The binder covered a largely hydrophobic stretch of two helices, along with the tryptophan-bearing loop between them, on a WXG100 family type VII secretion target from Paenibacillus. Nothing was tested at the bench, so all structures and effects on binding described here were computed.

Target sequence: MSRISLSLGDLRRAVQQCEQLRQRLQHQEQQMKNIYSRLQDWRGESAAELTRKMEAFLQGTTLRIHELDEHKEQLKRYIRKMEEADRREEKRKRAAQW

Starting minibinder, 75 residues: NLRNFTPKQQRRRAKLLSAINAVIRFVEMAVESPRKARDFKRRLRRIRRRLRAGASADELAGELNQVAREVSAAA

From the binder's first helix, A22, V23, R25, F26, M29 and A30 lay against the target's helices, with F26 reaching M32, L50, K53 and M54. Binder L16 and A19, joined by A61 of the third helix, met the target's loop at W42. Further along the third helix, S72 sat against target E49 and L50. This design served as the first running best.

The first mutant combined R12Y with V71E, and predicted binding was reduced. Binder R12 had only grazed target W42, as V71 had target L50. The mutant could not be placed with confidence, leaving its contacts unknown, although a carboxylate beside a hydrophobic leucine was one plausible cost.

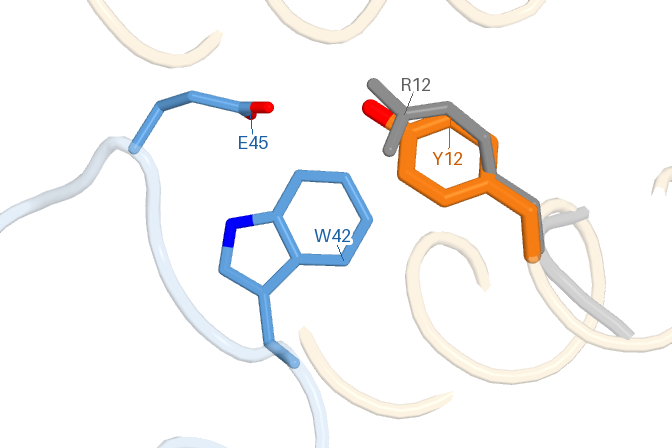
R12Y laid onto the earlier design's pose near target W42 and E45, with the old side chain gray, the new one orange and target residues blue, as in all close-ups. In every panel, a dashed line is a polar contact in that particular model; the text counts only contacts that most of the models share.

M29Y with V71I left predicted binding essentially unchanged. The flexible methionine had reached target Q28, Q31 and M32, whereas tyrosine kept only Q28. Isoleucine made fuller contact with target L50 than valine had, so gains and losses may have cancelled. Neither substitution was kept.

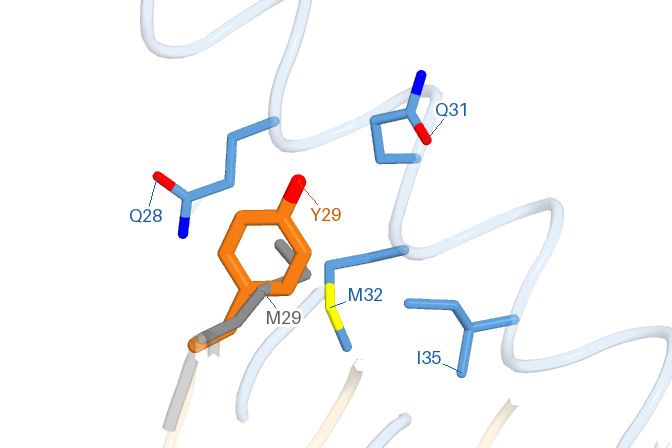
M29Y beside target Q28, Q31, M32 and I35.

L16F came out level with the starting design in the prediction and was set aside. Phenylalanine lost the leucine's hold on target W42, while binder L64 moved against that ring and K15 met target D41. The contact from position 16 appeared replaceable.

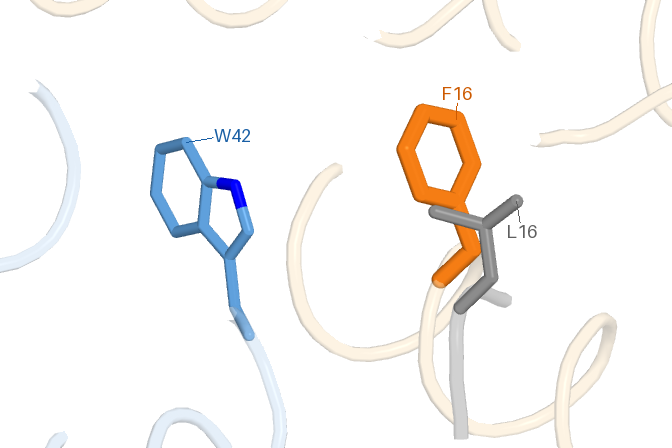
L16F near target W42.

With S72G, predicted affinity increased greatly. Serine had rested against target E49 and L50 and hydrogen-bonded to the E49 backbone. Glycine instead formed a backbone hydrogen bond to target K53, and binder L64 gained contact with target W42. Removing the side chain probably let the third helix settle more closely. This mutant became the running best.

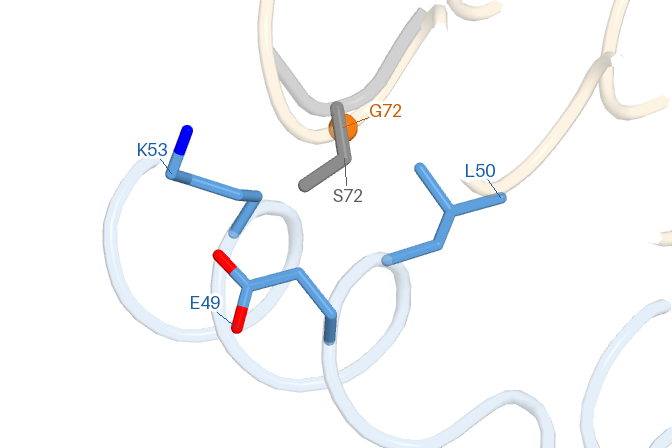
S72G with target E49, L50 and K53.

Adding L16F and L64I was expected to hurt badly. Both leucines had touched target W42, and no reliable pose emerged after their replacement. L16F had been neutral before glycine 72 was present, which cast suspicion on the β-branched isoleucine or on the combination, without settling the matter.

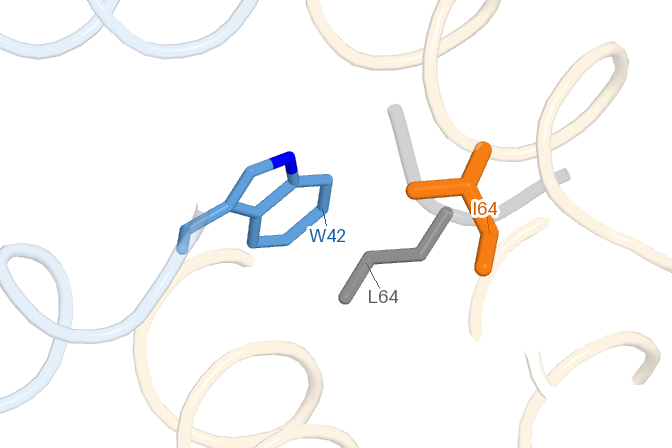
L64I next to target W42.

R25E together with L64F improved predicted binding. On the first helix, glutamate preserved the arginine's contact with target I35 and added a salt bridge to target R38, replacing a like charge with an opposite one. On the third, phenylalanine offered target W42 an aromatic face in place of leucine. Either could have supplied the gain, and both entered the running best.

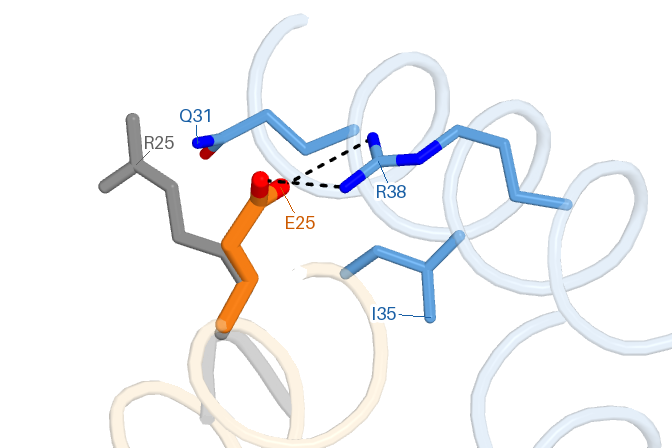
R25E among target Q31, I35 and R38.

A55E and A68S made no appreciable difference to predicted affinity and were dropped. Position 55, in a binder loop, had no lasting contact with the target as either residue. Serine 68 skimmed target A47 and L50, much as alanine had skimmed L50.

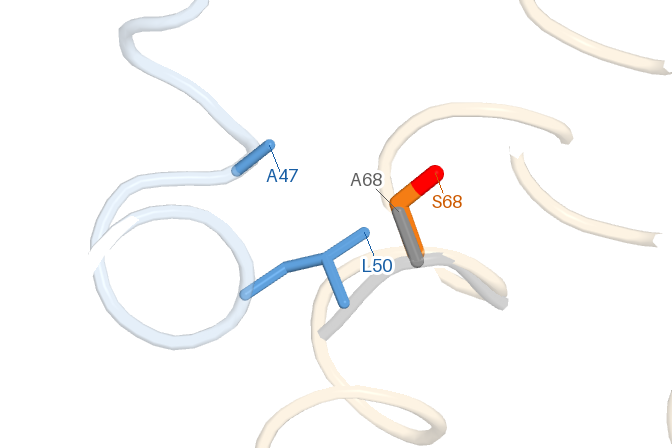
A68S near target A47 and L50.

The mutant carrying E25W and G72Y came out far behind in the prediction. It removed the carboxylate that paired with target R38 and put a large ring where the binder's backbone had approached target K53. Lost charge pairing and crowding were both plausible causes, but the pose was too uncertain to distinguish them.

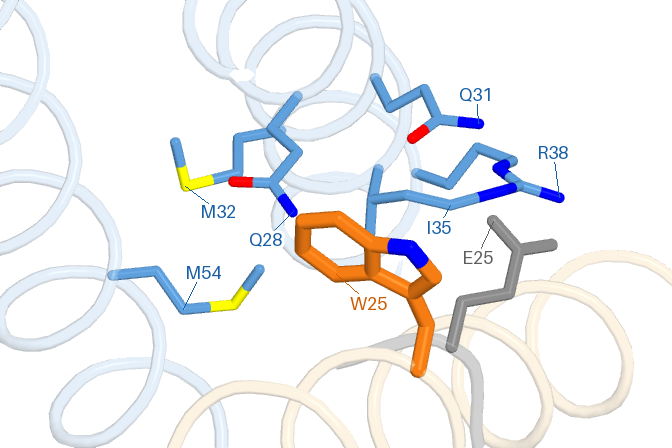
E25W with target Q28, Q31, M32, I35, R38 and M54.

Predicted binding held steady with M29L. In the running best, methionine spanned target Q28, Q31, M32 and F57, while the shorter leucine reached only M32. As with tyrosine earlier, the wider reach seemed to count for little. Methionine stayed.

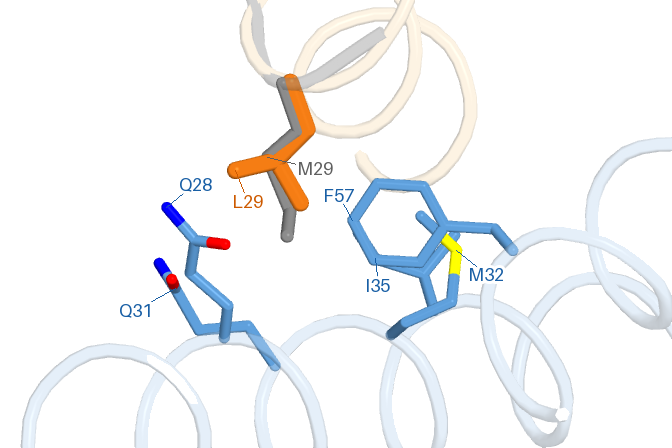
M29L beside target Q28, Q31, M32, I35 and F57.

R12F was neutral in the prediction and was not carried forward. Arginine by now leaned on target W42, and phenylalanine did the same, while binder V23 gained contact with target L39. An aromatic ring at this edge of the site apparently offered no advantage.

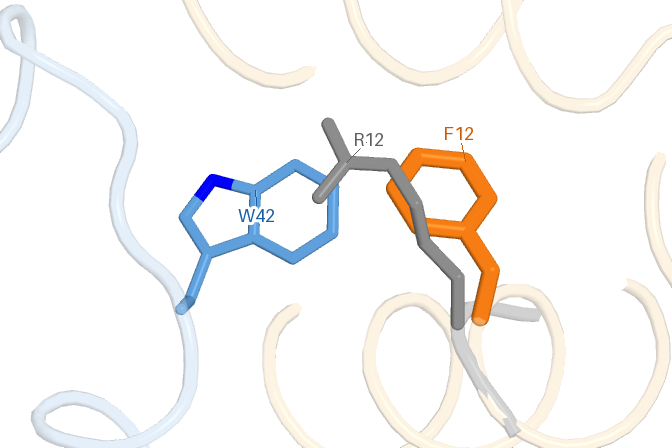
R12F next to target W42.

When F64L was paired with V71W, predicted affinity decreased sharply. Leucine only brushed target W42, where phenylalanine had made full contact. Tryptophan lay against target L50 and K53, but the backbone hydrogen bonds from binder G72 and A75 to K53 disappeared, as did the bond from binder N65 to W42. The bulky ring may have displaced the third helix, though its effect could not be separated from the loss of phenylalanine.

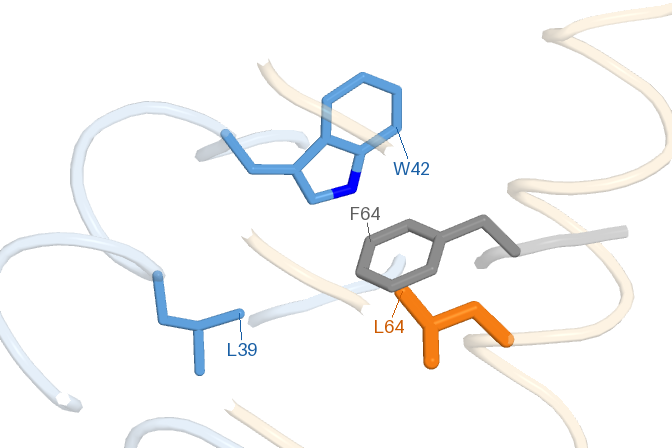
F64L with target L39 and W42.

The triple substitution A19E, A68Y and R69W left predicted binding about where it was. Tyrosine spread over target L39, W42, S46, A47 and L50, far beyond the alanine's reach. Glutamate added target L39 to the W42 contact of position 19, and tryptophan met target S46 as arginine had. Binder K15 gained a salt bridge to target D41, but binder R12 and L16 let go of W42. The added contacts brought no net benefit, and the running best stood.

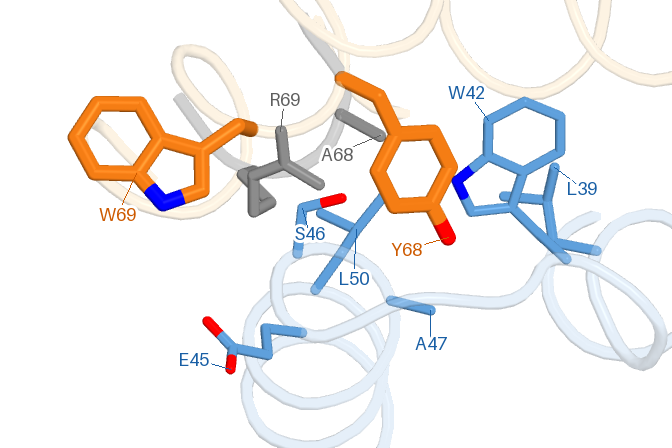
A68Y and R69W against target L39, W42, E45, S46, A47 and L50.

R69V was expected neither to help nor to hurt, and was not adopted. Valine retained the contact with target S46, suggesting that the arginine's length and charge mattered little at this point on the third helix.

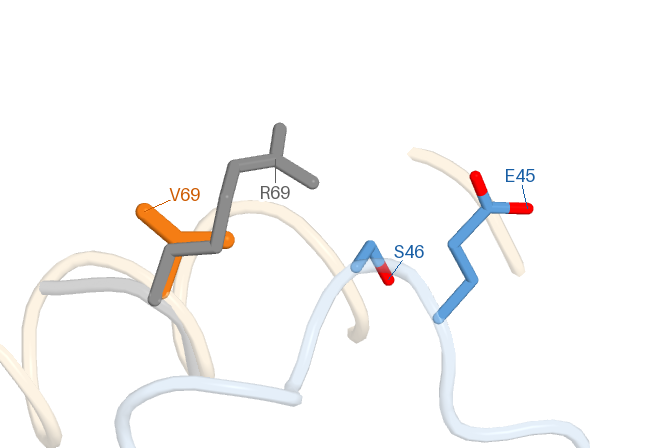
R69V near target E45 and S46.

L16I, F26S and A73K together greatly reduced predicted binding. Isoleucine still touched target W42, and lysine, like alanine, only grazed target E49 and K53. The conspicuous change was at position 26, where phenylalanine had contacted target M32, L50 and M54 and serine reached only L50. A small polar group in that hydrophobic patch was the likeliest explanation, although F26S was never tried alone.

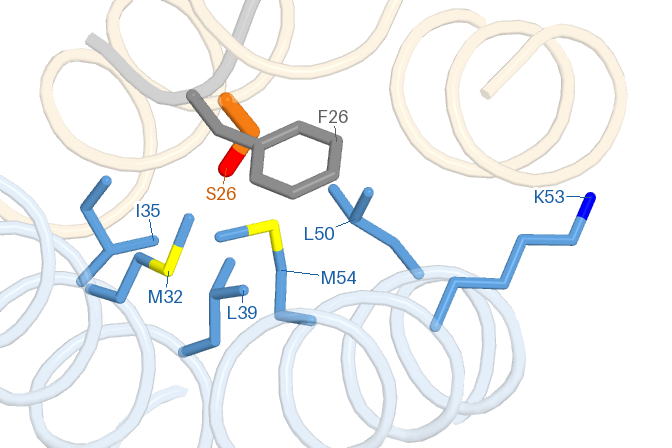
F26S among target M32, I35, L39, L50, K53 and M54.

R69G roughly tied with the running best in the prediction. Glycine gave up the contact with target S46 at no evident cost, further suggesting that this side chain was dispensable. Arginine was retained.

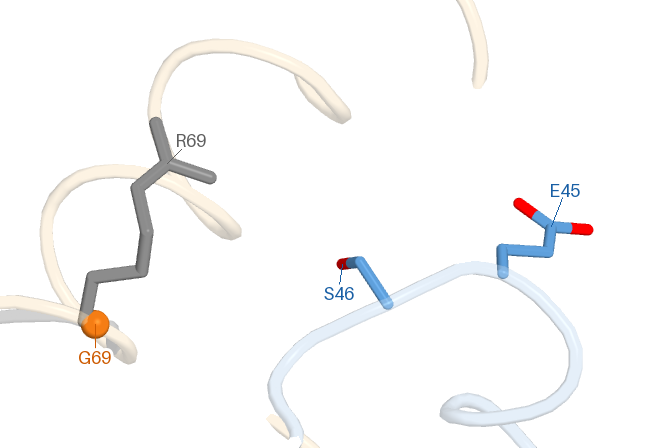
R69G near target E45 and S46.

For N65W with R69K, predicted affinity decreased. Asparagine had hydrogen-bonded to target W42 and the backbone of target E45. Tryptophan kept the backbone bond and covered target L39, W42 and G44 through A47, but lost the bond to W42, while lysine lost target S46. Since position 69 had tolerated valine and glycine, the result hinted that a well-placed polar group at 65 was worth more than bulk, though neither substitution was isolated.

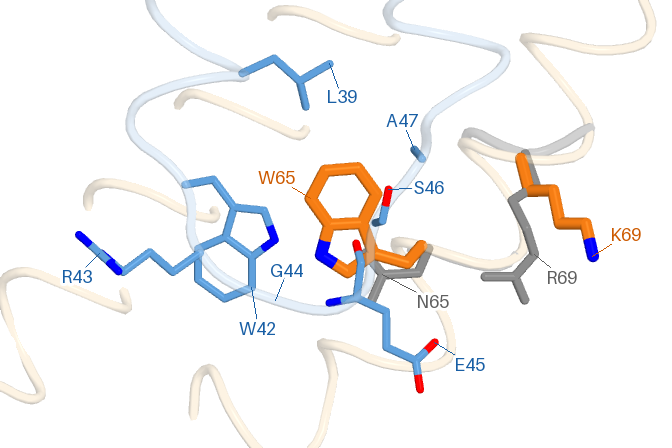
N65W and R69K beside target L39 and W42 through A47.

A mutant with L16M, A19M and A30M, all on the first helix, came out ahead in the prediction. Position 16 lost its contact with target W42, but M19 kept that ring and extended to target L39. Binder M30 reached target M32 and F57, where alanine had no longer made a stable contact, and binder K15 gained a hydrogen bond to the backbone of target R38. Long, flexible side chains plausibly filled hydrophobic space that the alanines had left open, though individual contributions were unresolved. All three were kept.

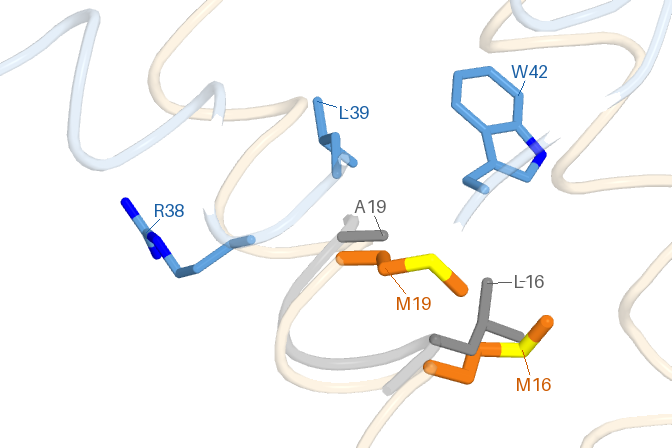
A19M and L16M with target R38, L39 and W42.

That mutant was the best overall. It carried L16M, A19M, R25E, A30M, L64F and S72G, had a confidently modelled interface, and stood far ahead of the start in predicted binding.

Final sequence: NLRNFTPKQQRRRAKMLSMINAVIEFVEMMVESPRKARDFKRRLRRIRRRLRAGASADELAGEFNQVAREVGAAA

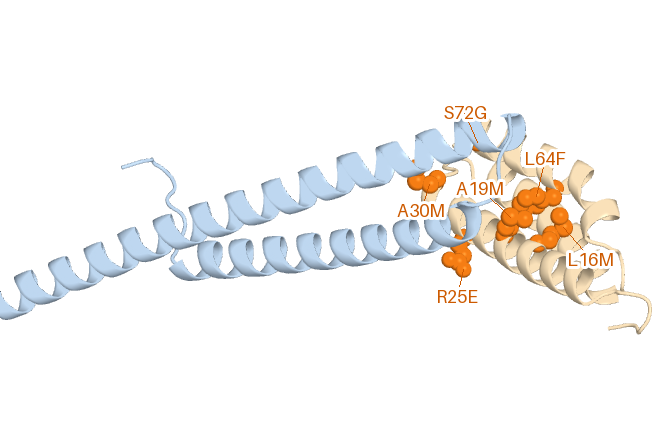
The final complex, with the target pale blue, the binder pale orange and side chains that differ from the start as orange spheres.

On the binder's first helix, the predictions favored a large hydrophobic residue at 26 against target M32, L50 and M54, and methionines at 19 and 30 reaching toward target L39 and F57, respectively. They also favored an acid at 25 opposite target R38. On the third helix, they favored phenylalanine at 64 and a hydrogen-bonding asparagine at 65, both facing target W42. These preferences all rested on combined substitutions. The clearest single preference was for glycine at 72, whose backbone bonded to target K53. Binder positions 12, 16, 29, 55, 68 and 69 accepted at least some changes with little predicted effect. The features to avoid, each seen only alongside other substitutions, were a small polar residue at 26, isoleucine at 64, an acid at 71, and bulky rings at 25, 65, 71 or 72.